Nanobody mutations at a surface of shikimate kinase

A phenylalanine juts from a helix of bacterial shikimate kinase, surrounded by charged side chains, and the starting nanobody rests against it. All structures here are computed, and each mutation's effect is inferred from a model's assessment of the interface, not measured.

Target: MVKSLILVGYMGCGKSTLGSLISEVNSLPYIDLDKYIELKENTSIVKMFDDNGELFFRKKERFYLEQIFMKPHPLIISLGGGTPCYFDNIDFLNLNDQVLTIFLKTSPKELAKRLYKKKDNRPMISHLKSEQELHDYIAKHLYERLPYYLKAKKTIITDKKTIKSLVDEINLLLT

Starting nanobody: QVQLQESGGGLVQPGGSLRLSCAASGTTISGKFFGWYRQAPGKERELVASILANDDTIYAESVEGRFTISRDNVKNTLYLQMNSLKPEDTAMYYCRDNKSGSWGQGTQVTVSS

Predicted complex (target, then binder):
């Protein structure tokens, strides 16, 4: 029986790209948690942070995570970068034997390169003025989050791997 | 095996209150993930309230401030206190053990003027 897949990792690690491709290859439903929340709340996550603060968003995030999790399995979910780090979310996800949580581990250097091109779209990093400043922020922020990401059932290093190689690696774990 | 039995539903007028109970066997409620869900006719089952391992609580926006989830670890029972009930709250209510994915048989709540 094919397991459900939950992708965990820092912003910019490729969760949405890989999740979408694995969904296509396996003909499984795909849900991006951040987009799902924005659709259901009819507003952006940025605006939710600005209007109501982070705790409000994290409660909404946990609510929708639980609601999605009761949908028919198997399905593929990519989490927000902070999702595993709040409440007992990662422990909640790991309790189900029909669910495979995978941490997509991308180096801070590679993350900084990818994210610097798009930093204005991400409120946590939009104020950073150089790729080096962004790298230092990411390294510190990732270090704080790493204990939560490492609770995923599997870790896959993404650096120096093609998307095709990553899809193949993940598909082997799903069977 | 996990077995869940809901009770406490019934017919109530708008503005009324009910307390639902979910008695568990084959599992303990203490320190685990449980939730109340509901299903209205013609709609998908939806999360109403959840209680986390550390007793933090999560609510659907439509019930926040009116409903309270709690548990009694001695009686091994999950509760849903429902106050200020509205016709929109009419549904079959289910408790769920999130680890096993087990559901109870449900208890009907009908809010009618």
């Amino acid at each position: 029986m094919v397991k459900s897949l939950i992708l965990v990792g820092y912003m910019g690690c490729g969760k949405s790209t890989l999740g979408s491709l694995i969904s296509e290859v396996n003909s499984l439903p795909y849900i991006d948690l951040d987009k799902y929340i924005e659709l259901k709340e009819n507003t952006s996550i940025v605006k939710m942070f600005d209007d109501n603060g982070e705790l409000f968003f994290r409660k909404k995030e946990r609510f929708y995570l639980e609601q999605i999790f009761m949908k028919p399995h198997p399905l593929i979910i990519s989490l927000g970068g902070g999702t595993p780090c709040y409440f007992d979310n990662i422990d909640f996800l790991n309790l189900n034997d029909q669910v495979l949580t995978i941490f997509l581990k991308t180096s801070p250097k590679e993350l900084a390169k990818r994210l610097y091109k798009k930093k204005d779209n991400r409120p946590m990093i939009s104020h950073l003025k150089s790729e080096q400043e962004l790298h230092d922020y990411i390294a510190k922020h990732l270090y704080e989050r790493l204990p939560y990401y490492l609770k995923a059932k599997k870790t896959i290093i993404t650096d120096k791997k093609t998307i095709k190689s990553l899809v193949d690696e993940i598909n082997l774990l799903l069977t | 095996q996990v077995q869940l039995q809901e009770s406490g539903g019934g017919l109530v007028q708008p503005g009324g209150s009910l307390r639902l109970s979910c008695a568990a066997s084959g599992t303990t409620i203490s320190g685990k993930f449980f939730g109340w869900y509901r299903q209205a006719p013609g709609k998908e089952r939806e999360l109403v309230a959840s209680i986390l391992a550390n007793d933090d609580t999560i609510y659907a926006e439509s019930v926040e401030g009116r409903f309270t989830i709690s548990r009694d670890n001695v009686k091994n029972t999950l509760y849903l206190q429902m106050n200020s009930l509205k016709p929109e709250d009419t549904a079959m209510y289910y408790c769920r053990d999130n680890k096993s994915g087990s559901w109870g048989q449900g208890t009907q709540v009908t809010v009618s003027s």

That phenylalanine is the target's Phe63. Mutations are always in the nanobody, which is numbered sequentially rather than by an antibody scheme. Each variant is made from and compared with the running best, initially the starting design.

Ala53 in CDR2 makes a backbone hydrogen bond to target Asp88, and Asn98 in CDR3 lies against target Phe92. Should I worry that Ala53→Pro with Asn98→Tyr might hurt binding?

Prediction: Yes, binding is expected to worsen. Tyr98 still meets Phe92, while Pro53 touches Asp88 without the hydrogen bond. Proline has no backbone NH to donate, which may contribute.

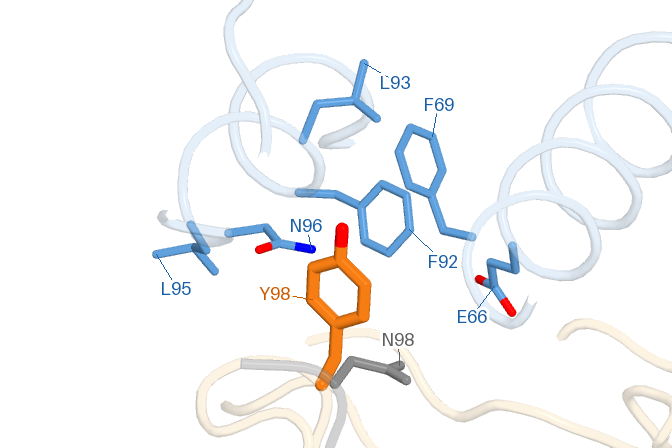
Asn98→Tyr near target Phe92 and Leu95, with the old side chain gray, the new one orange and target residues blue. Each close-up shows one of several predicted models, with close polar atoms joined by dashes; only those that persist from model to model count as bonds in the text.

In CDR2, Ser50 hydrogen-bonds to target Glu66, and Leu52 contacts target Arg62, Phe87 and Asp88. Would Ser50→Leu with Leu52→Ile compromise the nanobody's hold?

Prediction: Yes, the modelled hold loosens. The nanobody shifts, setting Leu50 against target Phe63 and Glu66, and Ile52 against target Lys59 and Phe87. Losing the serine's hydrogen bond is a plausible cause.

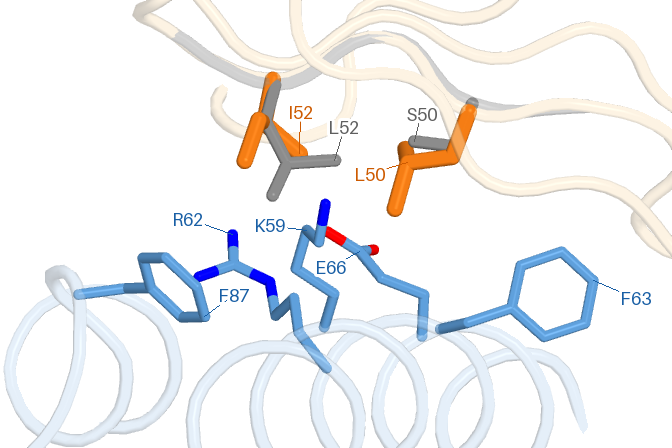
Ser50→Leu and Leu52→Ile near target Phe63, Glu66 and Phe87, with the old binder overlaid on the new pose.

Ser50 bonds to target Glu66, Asp56 in CDR2 grazes target Phe87, and Asn98 meets target Phe92. Do Ser50→His, Asp56→Tyr and Asn98→Phe make a weaker binder?

Prediction: Yes, a much weaker one is expected. No reliable binding arrangement emerges. Three new rings may crowd the interface.

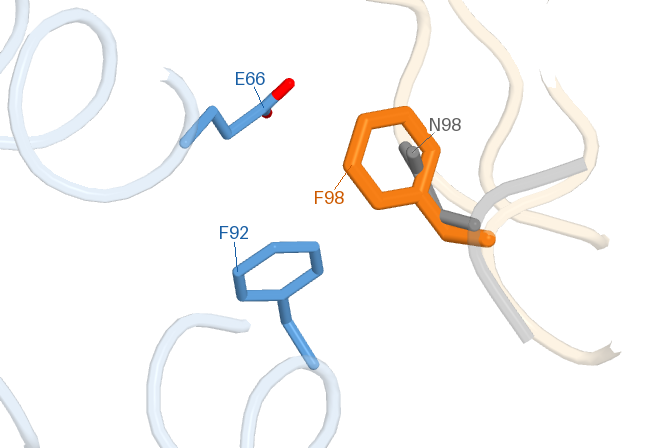
Asn98→Phe near target Glu66 and Phe92, overlaid on the earlier pose.

Phe33 in CDR1 touches target Asp88, Asp91, Phe92 and Leu95, while Ile58 in CDR2 lies along target Lys59, Arg62 and Phe63. Does Phe33→Trp with Ile58→Glu improve recognition?

Prediction: No, computed recognition worsens sharply, and the nanobody's placement becomes uncertain. Tryptophan may be too large, and glutamate may replace isoleucine's nonpolar packing poorly despite the positive charges nearby.

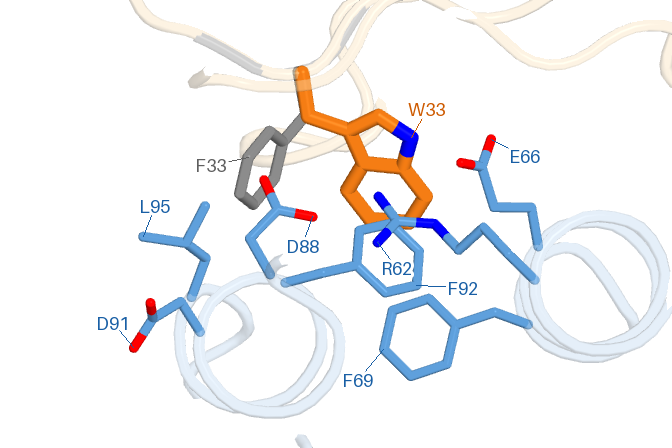
Phe33→Trp near target Asp88, Phe92 and Leu95, overlaid on the earlier pose.

Leu52 contacts target Arg62, Phe87 and Asp88, Tyr59 in CDR2 brushes target Phe63, and Asn98 meets target Phe92. Should I fear for binding with Leu52→Phe, Tyr59→Arg and Asn98→Ile?

Prediction: Yes, binding is predicted to be far worse. There are no dependable contacts to show why.

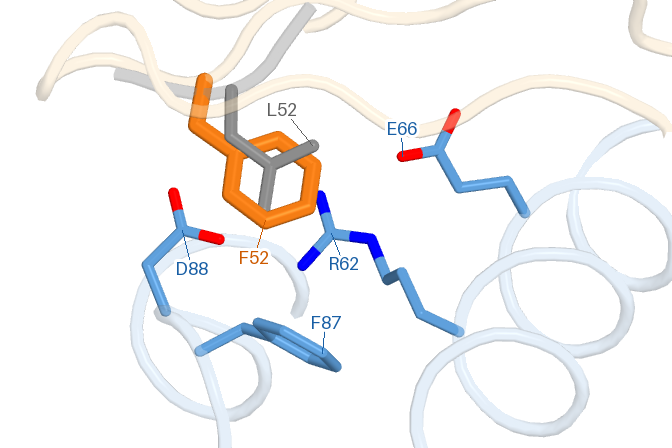
Leu52→Phe near target Arg62, Phe87 and Asp88.

Leu52 and Ile58 both touch target Arg62, and Asn98 touches target Phe92. Would Leu52→Arg, Ile58→Glu and Asn98→Ile compromise the hold?

Prediction: Yes, the modelled hold suffers badly, with no convincing complex. Two charges replace nonpolar side chains, and Arg52 might repel the target's Arg62.

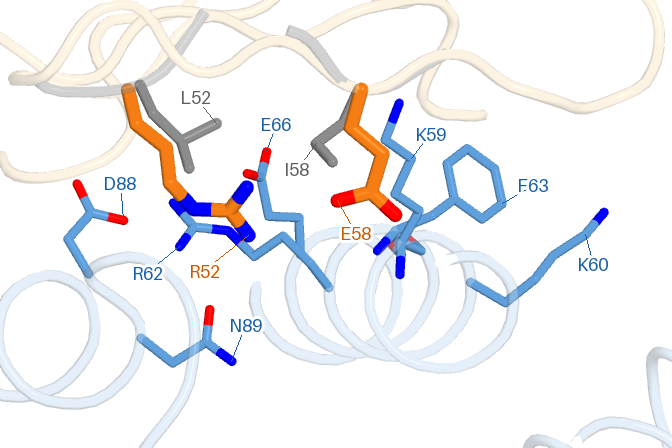
Leu52→Arg and Ile58→Glu near target Lys59, Arg62 and Phe63, overlaid on the earlier pose.

Phe33 spreads across target Asp88, Asp91, Phe92 and Leu95. Does Phe33→Ser alone make a weaker binder?

Prediction: No, a stronger one is expected, and it becomes the running best. Ser33 gives up those contacts and hydrogen-bonds to target Arg62. A small polar group seems to suit this partly charged spot better than a ring.

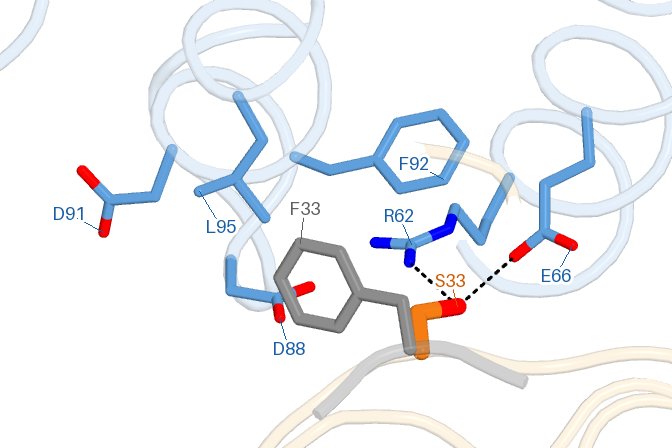
Phe33→Ser near target Arg62, Asp88 and Phe92.

Asp56 only just reaches target Phe87. Does Asp56→Asn improve recognition?

Prediction: No, computed recognition worsens. Asn56 actually rests more fully on Phe87, so the contacts do not explain the loss. Aspartate's charge may be useful near target Lys59.

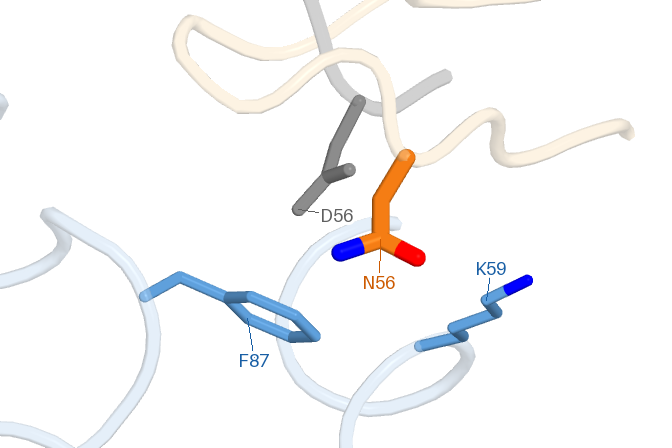
Asp56→Asn near target Lys59 and Phe87.

Ser33 hydrogen-bonds to target Arg62. I'm worried Ser33→Glu might harm binding. Should I be?

Prediction: Yes, predicted binding falls steeply, and the nanobody cannot be placed reliably. Although glutamate could pair with arginine, it may be too long here or be repelled by target Glu66 and Asp88.

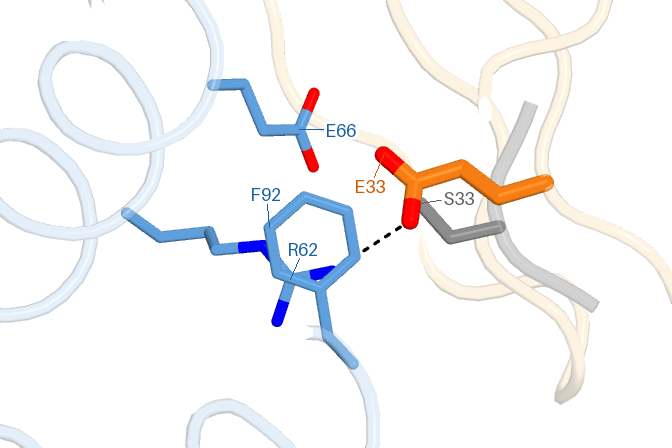
Ser33→Glu near target Arg62, Glu66 and Phe92.

Asp56 grazes target Phe87, Arg96 in CDR3 leans on target Met70, and Asn98 meets target Phe92. Would Asp56→Asn, Arg96→Lys and Asn98→Gly compromise the hold?

Prediction: Yes, a far looser hold is expected, with no trustworthy pose. Asp56→Asn is already unfavorable alone, and glycine may add to the cost by removing the side chain that meets Phe92.

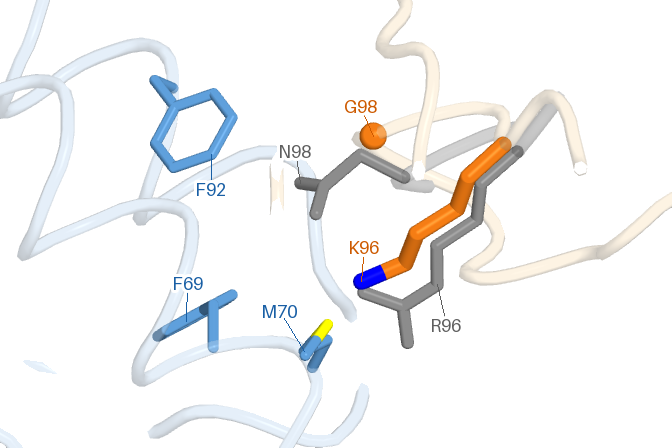
Arg96→Lys and Asn98→Gly near target Met70 and Phe92, overlaid on the earlier pose.

Ser33 bonds to target Arg62, and Arg96 leans on target Met70. Does Ser33→Asn with Arg96→His make a weaker binder?

Prediction: No, it is modelled as stronger and becomes the running best. Asn33 hydrogen-bonds to target Asp88 instead, and His96 keeps the Met70 contact. The gain could come from the new bond, from a compact ring against methionine, or both.

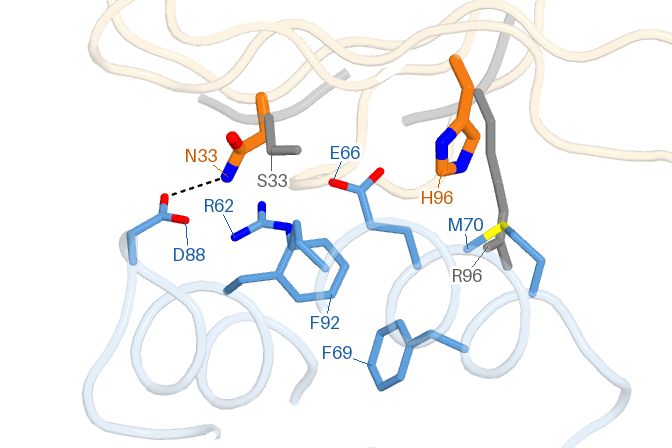
Ser33→Asn and Arg96→His near target Arg62, Met70 and Asp88.

Leu52 now contacts target Arg62 and Phe87, Ala53 brushes target Asp88, and Asn98 meets target Phe92. Do Leu52→Ile, Ala53→Pro and Asn98→Tyr improve recognition?

Prediction: No, computed recognition is much worse, and no clear complex forms to explain it. The proline and tyrosine pair also fares poorly in the first variant.

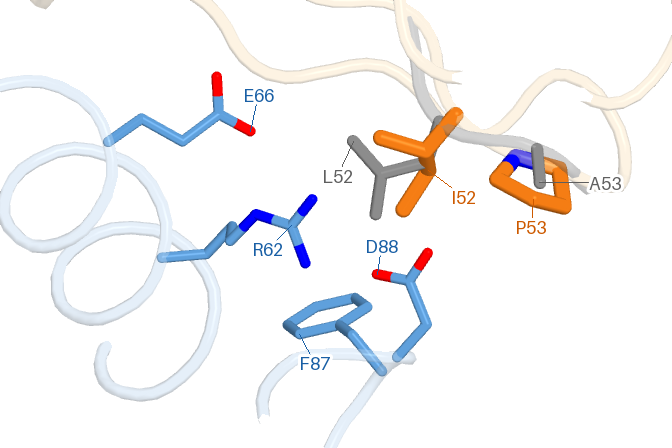
Leu52→Ile and Ala53→Pro near target Arg62, Phe87 and Asp88, overlaid on the earlier pose.

Asn33 bonds to target Asp88, which Ala53 brushes, and Leu52 contacts target Arg62 and Phe87. Should I worry about Asn33→Thr, Leu52→Ile and Ala53→Pro?

Prediction: No, binding is predicted to improve, and this becomes the running best. Thr33 hydrogen-bonds to target Arg62 and touches target Phe92, Ile52 keeps leucine's partners, and Pro53 settles against Asp88. The backbone of nanobody Thr57 also gains a hydrogen bond to target Lys59. Threonine's hydroxyl and methyl may suit the mixed surroundings. The previous variant shares Ile52 and Pro53, so the difference lies in having Thr33, keeping Asn98, or both.

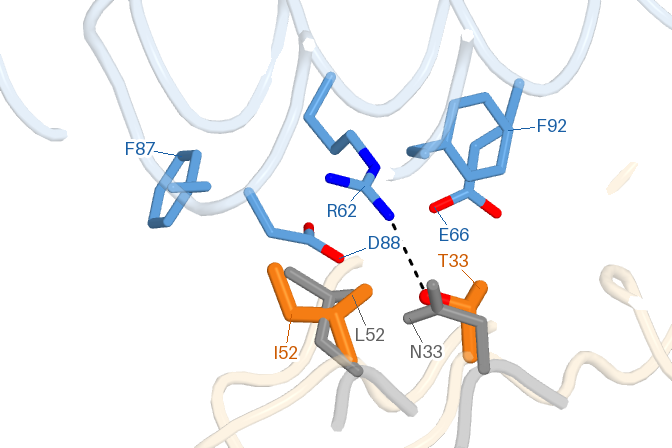
Asn33→Thr and Leu52→Ile near target Arg62, Phe87 and Phe92.

Ile29 in CDR1 has no consistent target contact, Thr33 engages target Arg62 and Phe92, and Asn98 also meets Phe92. Would Ile29→Val, Thr33→Ser and Asn98→Tyr compromise the hold?

Prediction: Yes, the modelled hold weakens greatly, leaving the pose uncertain. Since serine works at position 33 earlier, tyrosine is the likelier suspect, though losing threonine's methyl may matter too.

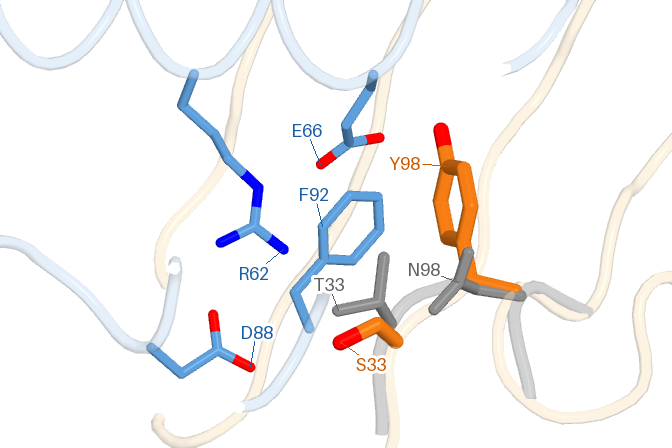
Thr33→Ser and Asn98→Tyr near target Arg62 and Phe92, overlaid on the earlier pose.

Thr33 bonds to target Arg62 and shares target Phe92 with Asn98, while His96 rests on target Met70. Do Thr33→Tyr, His96→Arg and Asn98→Tyr make a weaker binder?

Prediction: Yes, a weaker one is expected. Tyr33 hydrogen-bonds to target Asp88 and touches Phe92 and Leu95, Tyr98 stays on Phe92, and Arg96 only skims target Phe69 and Met70. Nanobody Arg45 reaches Met70, but Ile52 and Pro53 lose their contacts, suggesting that the two tyrosines push that part of CDR2 away.

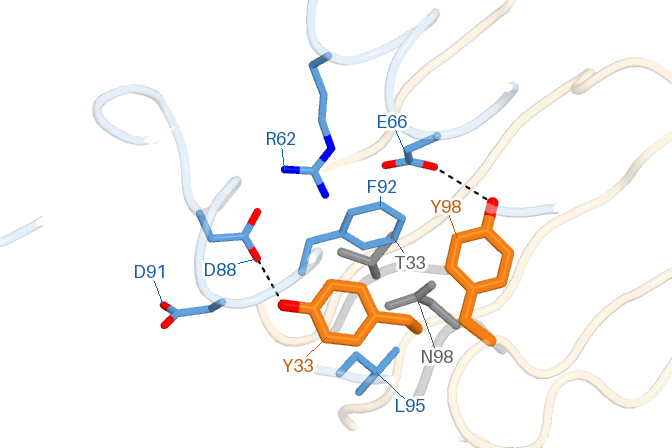
Thr33→Tyr and Asn98→Tyr near target Asp88, Phe92 and Leu95.

The best design overall carries Phe33→Thr, Leu52→Ile, Ala53→Pro and Arg96→His. Its interface is modelled with confidence, and it is predicted to bind far better than the start.

Final nanobody: QVQLQESGGGLVQPGGSLRLSCAASGTTISGKTFGWYRQAPGKERELVASIIPNDDTIYAESVEGRFTISRDNVKNTLYLQMNSLKPEDTAMYYCHDNKSGSWGQGTQVTVSS

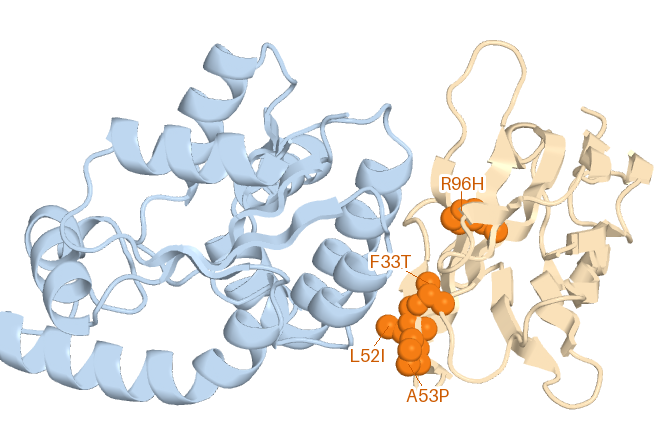
The final complex, with the target pale blue, the nanobody pale orange and side chains that differ from the start as orange spheres.

What does this target want from a binder? The predictions favor a small, neutral, polar side chain at position 33 that can hydrogen-bond to target Arg62 or Asp88. In CDR2, they favor keeping Ser50 bonded to target Glu66 and Asp56 beside target Phe87, with aliphatic residues at 52 and 58 against target Arg62. Pro53 on target Asp88 and His96 on target Met70 belong to the best design, though neither is tested alone.

The framework, never varied, also carries the interface: Leu47 and Ala60 cover target Phe63, Tyr37 and Trp103 meet target Met70, and Glu61 forms a salt bridge with target Lys60.

The predictions disfavor glutamate or aromatic rings at 33, and asparagine at 56. With less certainty, because these mutations come only in combinations, they disfavor bulk at 50, a ring or positive charge at 52, and glutamate at 58. Every variant that replaces Asn98 fares worse, always alongside other mutations, so keeping asparagine against target Phe92 is the safer choice.